The starting design is a 126-residue nanobody modelled against a bacterial nucleotidyltransferase domain-containing protein. It sits mainly on its CDR3 loop, which spans a helix and a neighboring strand of the target. All structures here are computed, so every effect on binding is a prediction rather than a measurement.

Target sequence: MVRRKIGLEKILAQFITETKKRIPVQKIILFGSYAKGTPKKWSDIDIAVISPKFADMDDLERIRLLLDCAHRIKCEPPVDIETFGYTPEEYENAGYFEFLGVIKKTGKVIYEN

Starting nanobody: QVQLVESGGGLVQAGDSLRLSCAASGRTLSTGLKGWFRQALGKEREFVAVIRLDDGSTYYTDSVKGRFTISRDNAKNTVYLQMNSLKPEDTAVYYCARSNLLIDPRYFELETIDYWGQGTQVTVSS

Predicted starting complex, target first:
């Protein structure tokens, strides 16, 4: 299979598609340098996934699931995707100074059910 | 939670025009991607046109450019496909589709669709 160079939004669409196959997705948020429009050549793509299914998972289970989704992305060259999983309740209740609170204030929503 | 209902299909002659409507029920949708696919007998469902609801940007398959125009009325939760200069090759079941993606309309693909309508038949006689 011939792999093609893929732009940011194609990578995001593939990640979103893979994630939806495994869990119900309420919201996906792009944050960090890519959301600010200031990525460097080596920057990770930073993504937060909001799902009610994460209430049934501990932090390690959430990480494993989202890493598997990221590893299924077909792109050339390979990209580093950093993923974070939260429940809707965690998202709604995020404190202003918390990591998720910063994501909520500064991120770009790229999927919303 | 979201239901898509198409209307406006029918039987017409080559060269005629039709306007398809796709109303959404349930919650009001002012963001995301909404558009049309079509499926001719014996063929795969193919992309036709899409509009991004928040900014109005559009994308069309090559065979309909200049003849079809997609538009939106967010207040009515409805998307329209104006189909002019219809050809027999446009004969198909037309499906309204929605994706919850908030990105470039060119990523409106079968794999990214969250909701489908039931379809409306368009038949163009020579």
């Amino acid at each position: 299979m011939v792999r093609r160079k893929i732009g940011l939004e194609k990578i995001l669409a593939q990640f979103i598609t893979e994630t939806k196959k495994r869990i119900p997705v309420q919201k996906i948020i792009l944050f960090g340098s890519y959301a600010k429009g200031t990525p460097k050549k080596w920057s990770d793509i930073d993504i937060a996934v909001i799902s009610p299914k994460f209430a049934d998972m501990d932090d390690l289970e959430r990480i494993r699931l989202l890493l598997d989704c990221a590893h299924r992305i077909k792109c050339e060259p390979p990209v580093d995707i950093e993923t974070f999983g939260y429940t809707p309740e965690e998202y709604e209740n995020a404190g202003y100074f918390e990591f998720l609170g910063v994501i909520k204030k500064t991120g770009k929503v790229i999927y919303e059910n | 939670q979201v239901q898509l209902v198409e209307s406006g299909g029918g039987l017409v002659q080559a060269g005629d025009s039709l306007r398809l409507s796709c109303a959404a029920s349930g919650r009001t949708l002012s963001t995301g991607l909404k558009g049309w696919f079509r499926q001719a007998l014996g063929k795969e469902r193919e992309f036709v046109a899409v509009i991004r609801l928040d900014d109005g940007s559009t994308y069309y398959t090559d065979s309909v450019k200049g003849r079809f125009t997609i538009s939106r009325d967010n207040a009515k939760n409805t998307v329209y496909l104006q189909m002019n200069s219809l050809k027999p090759e446009d004969t198909a079941v037309y499906y309204c589709a929605r994706s919850n993606l908030l990105i470039d309309p060119r990523y409106f693909e079968l794999e990214t669709i969250d909701y489908w309508g039931q379809g409306t038949q368009v038949t163009v006689s020579s």

Numbering runs sequentially along each chain, without an antibody scheme. Binder N100 and L102 form backbone hydrogen bonds with target E112 and I110 on the strand. Binder L101, I103 and Y107 rest against the helix, and binder D114 forms a salt bridge with target K20. The target's last residue, N113, hydrogen bonds with binder R27, N100 and Y115.

Each trial mutates the binder and is compared with the baseline, the best design so far.

## Trial 1: position 33

Q: What happens when L becomes N at position 33, in CDR1?

A: Predicted affinity decreases. Neither residue keeps a steady contact with the target, although the backbone of binder D104 loses its hydrogen bond to target E9. The leucine may help support the binding loops, but the direct contacts do not explain the result.

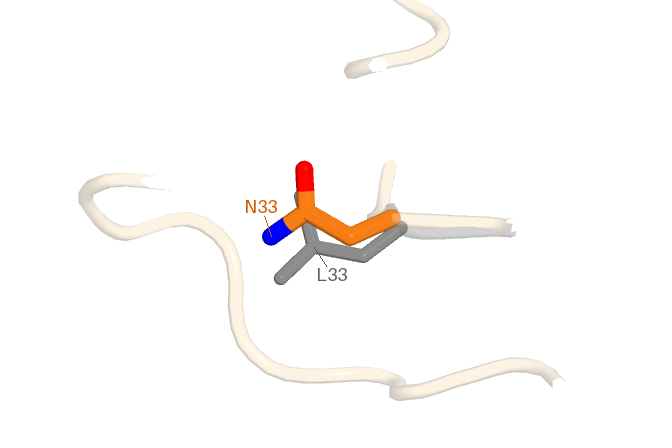
L to N at position 33, with no target residue near enough to draw; close-ups show the old side chain in gray, the new in orange and target residues in blue. Each close-up shows one of several predicted models, with close polar atoms joined by dashes; the discussion ignores those that don't recur across predictions.

## Trial 2: positions 98 and 102

Q: How does CDR3 respond to R to S at position 98 together with L to E at position 102?

A: Predicted affinity decreases sharply, and the binder has no reliable placement. Binder R98 only grazes target E112 in the baseline, whereas L102 lies against target V109 and I110. A charge beside those nonpolar residues could be costly, though either mutation may be responsible.

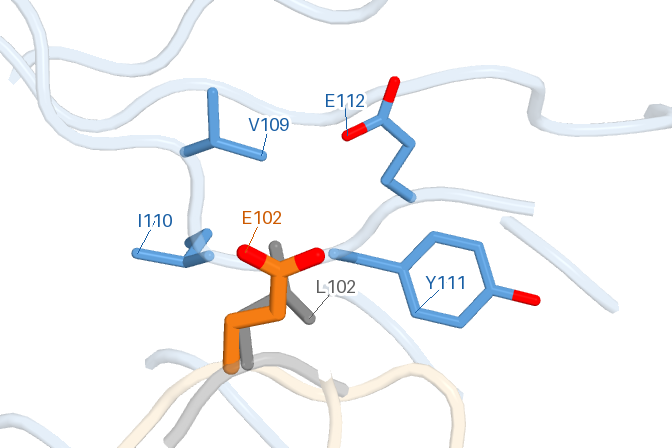
L to E at position 102, with target V109, I110, Y111 and E112.

## Trial 3: position 115

Q: What follows from Y to E at position 115, in CDR3?

A: The mutation decreases predicted affinity. The tyrosine hydrogen bonds to target N113, while the glutamate finds no lasting partner. Glutamate is shorter and cannot donate a hydrogen bond when charged, which may make it a poor substitute.

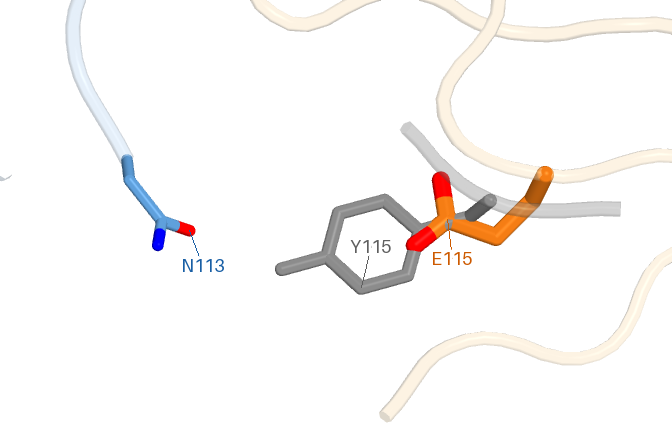
Y to E at position 115, with target N113.

## Trial 4: position 103

Q: What does I to V at position 103, in CDR3, do?

A: Predicted affinity decreases. The isoleucine packs between target E9 on the helix and I110 on the strand, and valine, one carbon smaller, hardly reaches either. Binder Y107 gains a hydrogen bond to the backbone of target I6, apparently too little to offset the looser fit.

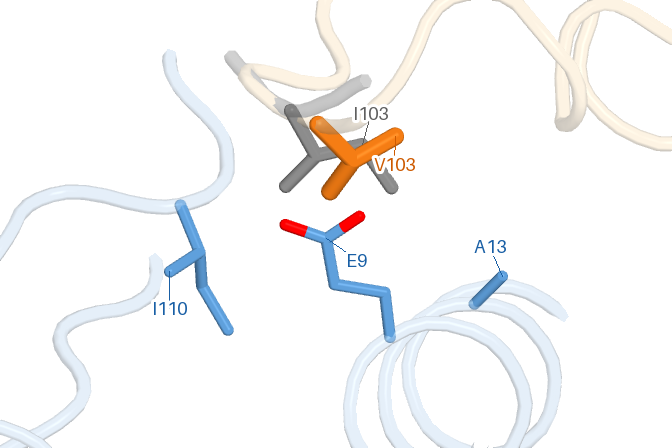
I to V at position 103, with target E9, A13 and I110.

## Trial 5: position 103

Q: And what about I to N at position 103?

A: There is a large decrease in predicted affinity, with no dependable bound pose. Asparagine puts a polar amide where isoleucine meets target I110 and E9. Taken with valine, this suggests that the spot needs both bulk and nonpolar character.

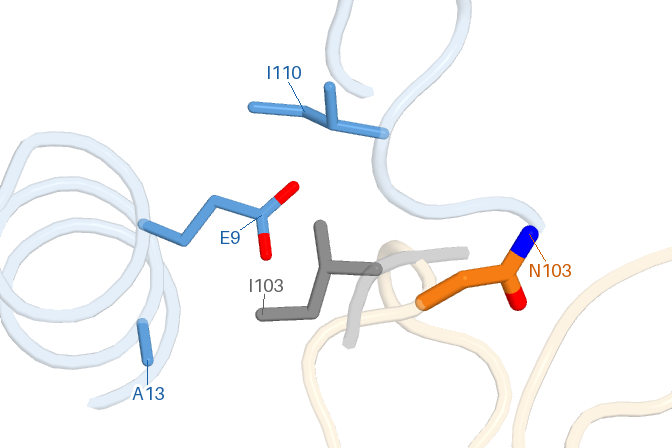
I to N at position 103, laid onto the earlier design's pose, with target E9, A13 and I110.

## Trial 6: position 114

Q: What is the effect of D to N at position 114, in CDR3?

A: Predicted affinity decreases steeply, and the docking becomes uncertain. The aspartate forms a salt bridge with target K20 and a hydrogen bond with target Y111. Asparagine has nearly the same shape but is neutral, so the negative charge is probably what matters.

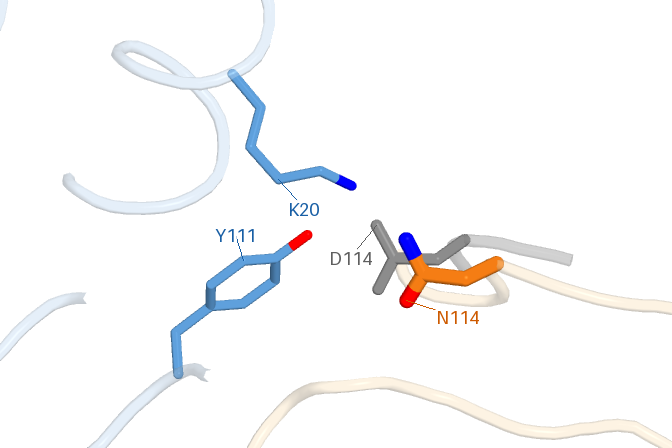
D to N at position 114, with target K20 and Y111.

## Trial 7: positions 114 and 115

Q: How does the design fare with D to S at position 114 and Y to R at position 115?

A: Predicted affinity decreases greatly, again without a settled pose. Serine cannot form the salt bridge to target K20, and arginine brings a positive charge in place of the tyrosine that bonds to target N113. Losing the acid could be enough, given trial 6, so the arginine's share is unknown.

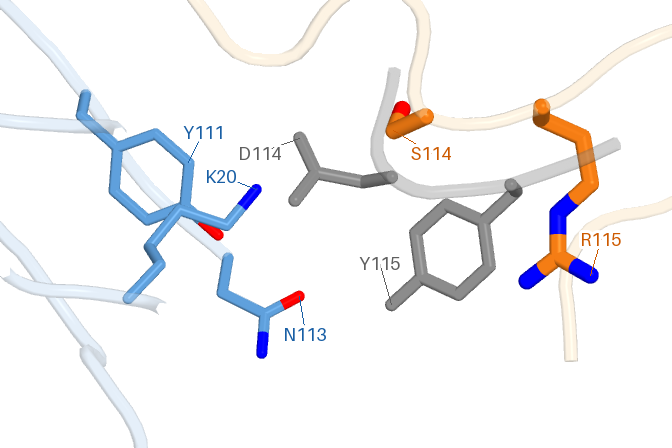
D to S at position 114 and Y to R at position 115, with target K20, Y111 and N113.

## Trial 8: positions 102 and 114

Q: What comes of L to P at position 102 plus D to G at position 114?

A: The pair decreases predicted affinity by a wide margin and leaves no trustworthy pose. Proline lacks the backbone NH that a residue can use to pair with a strand, as binder L102 pairs with target I110. Glycine has no side chain to offer target K20. Either loss could account for the outcome.

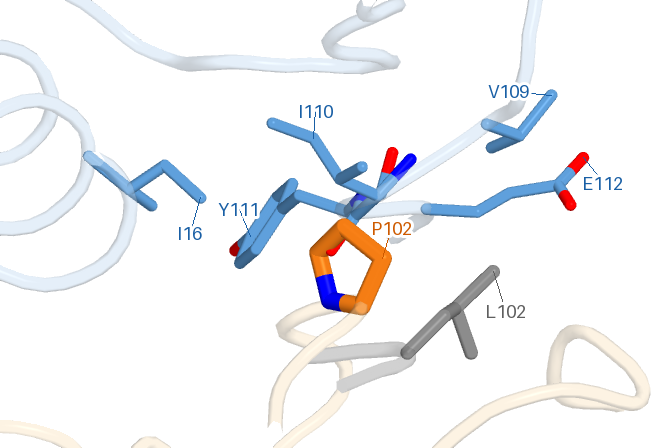
L to P at position 102, laid onto the earlier design's pose, with target I16, V109, I110, Y111 and E112.

## Trial 9: positions 102 and 110

Q: What happens with L to N at position 102 and L to E at position 110, both in CDR3?

A: Predicted affinity is essentially unchanged. Binder N102 keeps the backbone pairing and packing with target I110, and trades packing on target V109 for a hydrogen bond to its backbone. Binder position 110 has no steady target contact before or after.

Elsewhere, binder T31 gains a hydrogen bond to target E112, while binder I103 loses its packing on target I110. The two mutations could each be neutral, or could cancel. The baseline is still the starting design.

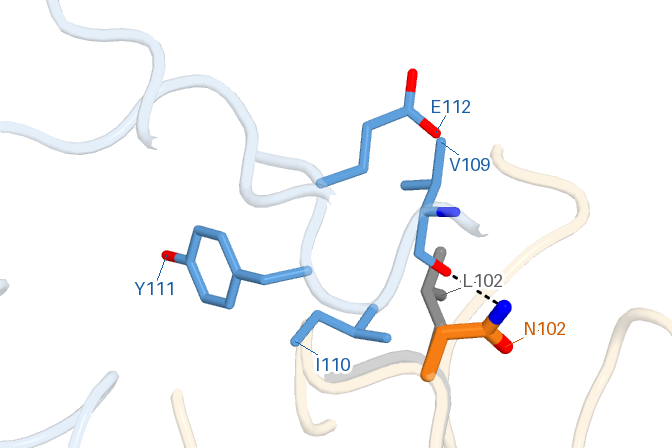
L to N at position 102, with target V109, I110, Y111 and E112.

## Trial 10: position 103

Q: What does I to L at position 103 do?

A: Predicted affinity increases substantially. Leucine keeps the packing on target E9 and I110 and also reaches target L12 and A13, while binder Y107 gains a hydrogen bond to the backbone of target K10. Leucine has the same atoms as isoleucine but branches farther from the backbone, which probably fits the space between helix and strand better. This design becomes the baseline.

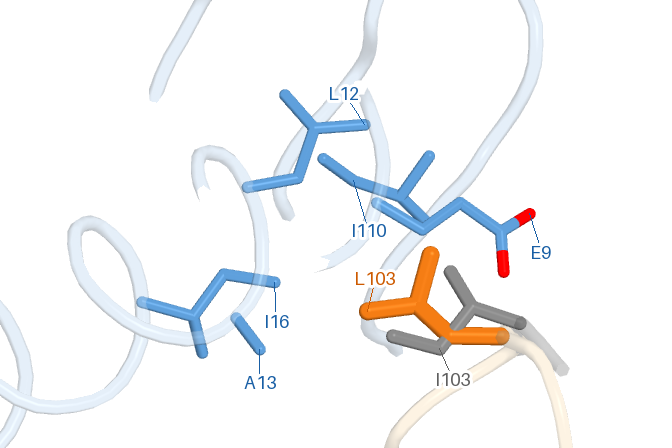
I to L at position 103, with target E9, L12, A13, I16 and I110.

## Trial 11: positions 101 and 103

Q: What follows from L to I at both position 101 and position 103?

A: A large decrease in predicted affinity follows. Binder I101 still rests on target I16 and adds target Y111, but I103 no longer reaches target L12. The hydrogen bonds from binder D104 to target E9 and from binder Y107 to target K10 also go. Undoing the previous mutation plausibly explains much of this, leaving the effect at 101 unresolved.

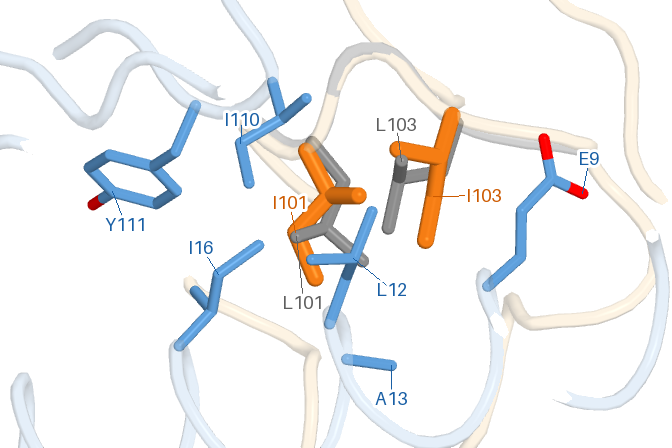
L to I at positions 101 and 103, with target E9, L12, A13, I16, I110 and Y111.

## Trial 12: position 114

Q: With L103 in the binder, what is the effect of D to N at position 114?

A: Once more, predicted affinity decreases sharply. This time there is a pose to inspect: the asparagine only brushes target K20 and Y111, without the salt bridge or hydrogen bond. Binder L102 gains packing on target Y111 and E112, which does not seem to replace the charge pair.

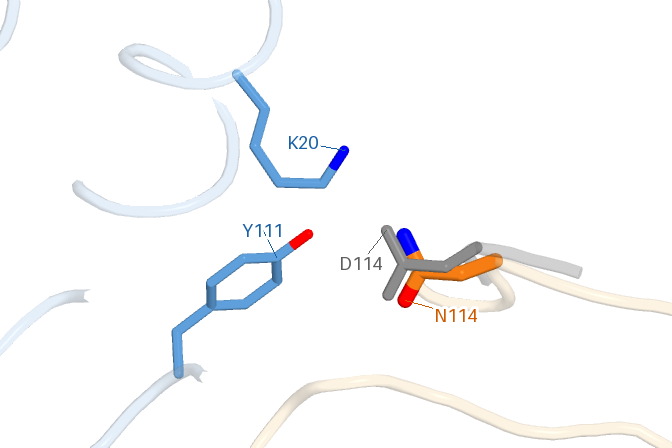
D to N at position 114, with target K20 and Y111.

## Trial 13: positions 104 and 112

Q: How do D to T at position 104 and T to H at position 112, both in CDR3, work out?

A: Together they decrease predicted affinity. Threonine at 104 removes a negative charge near target E9, keeps the backbone hydrogen bond, and adds packing and a side-chain hydrogen bond there. At 112, light contact shifts from target T17 and K20 to A13 and T17.

However, binder L103 loses its packing on target L12, and binder D114 its packing on target Y111. Those losses may outweigh the local gain, but neither mutation can be singled out.

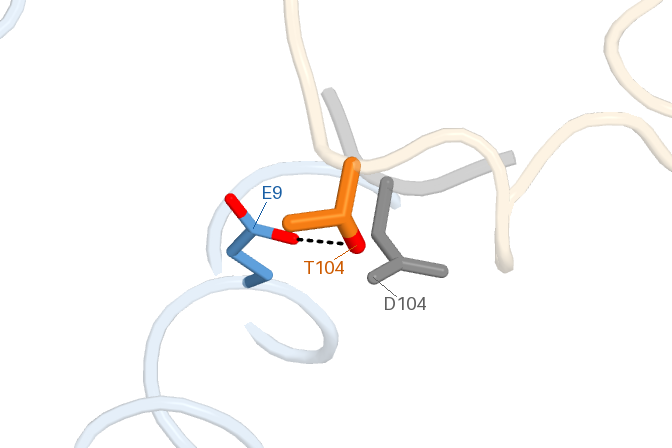
D to T at position 104, with target E9.

## Trial 14: position 102

Q: What does L to N at position 102 do on its own?

A: Predicted affinity increases. The asparagine hydrogen bonds to the backbone of target V109 while keeping the pairing and packing with target I110. Binder T31 and R98 gain hydrogen bonds to target E112, although binder L103 slips from target L12 and binder D114 from target Y111.

An exposed strand offers backbone polar groups, which likely suit a small amide. Trial 9 may differ because of its second mutation or its isoleucine at 103. N102 joins the baseline.

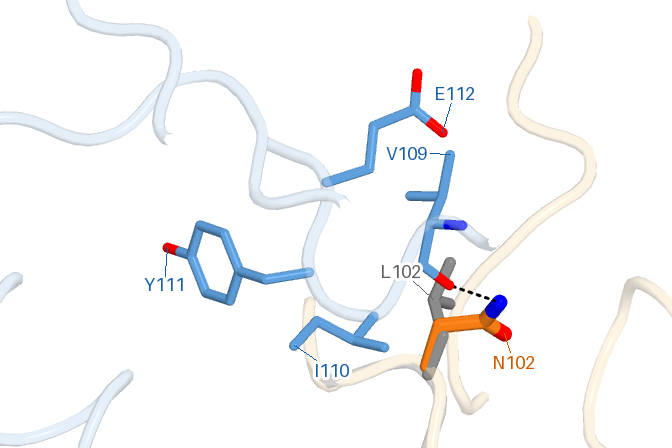
L to N at position 102, with target V109, I110, Y111 and E112.

## Trial 15: positions 114 and 115

Q: What comes of D to N at position 114 with Y to E at position 115?

A: Predicted affinity decreases. Neither new residue holds a steady contact, so the salt bridge to target K20 and the tyrosine's hydrogen bond to target N113 both disappear. Binder R27 and R98 also lose bonds to the target's terminal backbone, though binder L103 regains target L12. The neighboring glutamate evidently does not stand in for the aspartate.

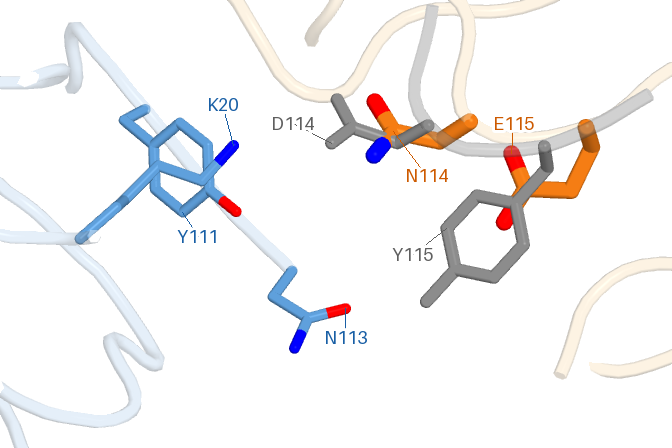
D to N at position 114 and Y to E at position 115, with target K20, Y111 and N113.

## Trial 16: positions 34 and 112

Q: What happens with K to M at position 34, in CDR1, and T to Y at position 112?

A: The combination increases predicted affinity. Position 34 has no steady target contact either way, and the tyrosine only skims target A13 and T17. Binder R27 gains a hydrogen bond to the backbone of target E112 and packs against target N113, while binder L29 loses contact with target E112. The benefit may come indirectly from how the loops sit, and cannot be assigned to one mutation. Both enter the baseline.

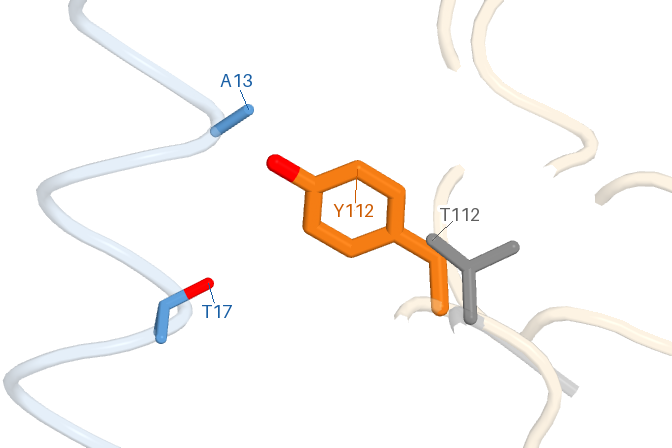
T to Y at position 112, with target A13 and T17.

## Trial 17: position 102

Q: In this baseline, what does N to L at position 102 do?

A: Predicted affinity decreases markedly. Leucine keeps the backbone pairing and packs more broadly, across target V109 through E112, but cannot make asparagine's hydrogen bond to the V109 backbone. Binder R27 and R98 also lose their bonds to the backbone of target E112. This network appears to be worth more than the added nonpolar contact, so N102 stays.

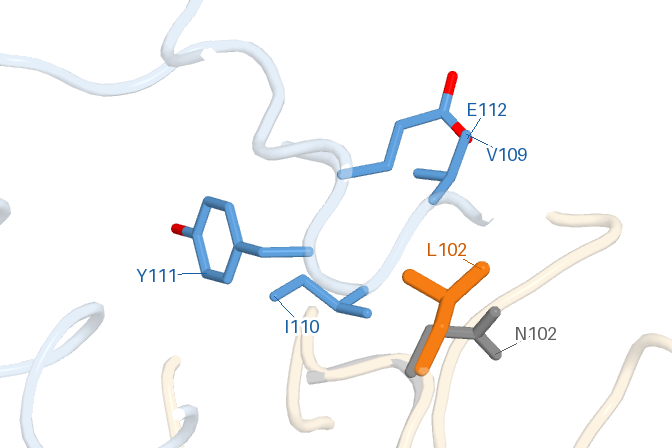
N to L at position 102, with target V109, I110, Y111 and E112.

## What this target wants

The best design comes from trial 16. It carries K to M at position 34, L to N at 102, I to L at 103 and T to Y at 112. Its modelled interface is confident, and its predicted affinity is far above that of the start.

Final nanobody: QVQLVESGGGLVQAGDSLRLSCAASGRTLSTGLMGWFRQALGKEREFVAVIRLDDGSTYYTDSVKGRFTISRDNAKNTVYLQMNSLKPEDTAVYYCARSNLNLDPRYFELEYIDYWGQGTQVTVSS

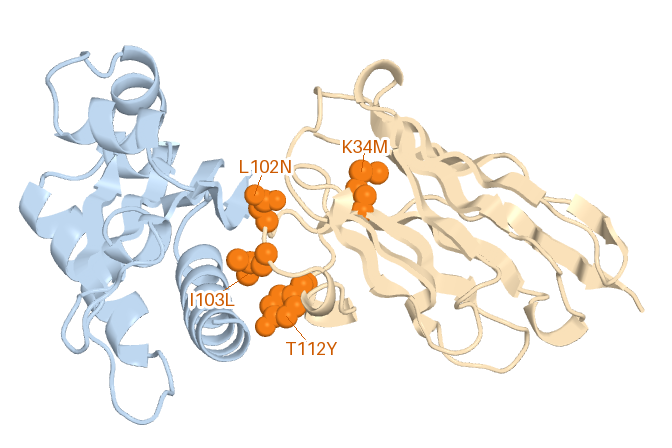
The whole final complex, with the target in pale blue, the binder in pale orange and side chains that differ from the start as orange spheres.

Along the target's strand, the predictions favor hydrogen bonding. Binder N100 and N102 pair with the backbone of target E112 and I110, and a small neutral amide at 102 also engages the V109 backbone. Binder R27, T31, R98 and Y115 surround the target's terminal E112 and N113.

Toward the helix, they favor leucine at binder position 103, against target E9, A13 and I110, and aspartate at 114, opposite target K20. Binder L101, D104 and Y107 complete this face, though none is tested alone. M34 and Y112 in the binder are supported only as a pair.

The predictions argue against smaller, polar or beta-branched residues at binder position 103, removing the charge at 114, glutamate at 115 and asparagine at 33. Once L103 is present, they also disfavor leucine at 102, even when it covers more of the target. Glutamate and proline at 102 remain suspect, having appeared only alongside other mutations.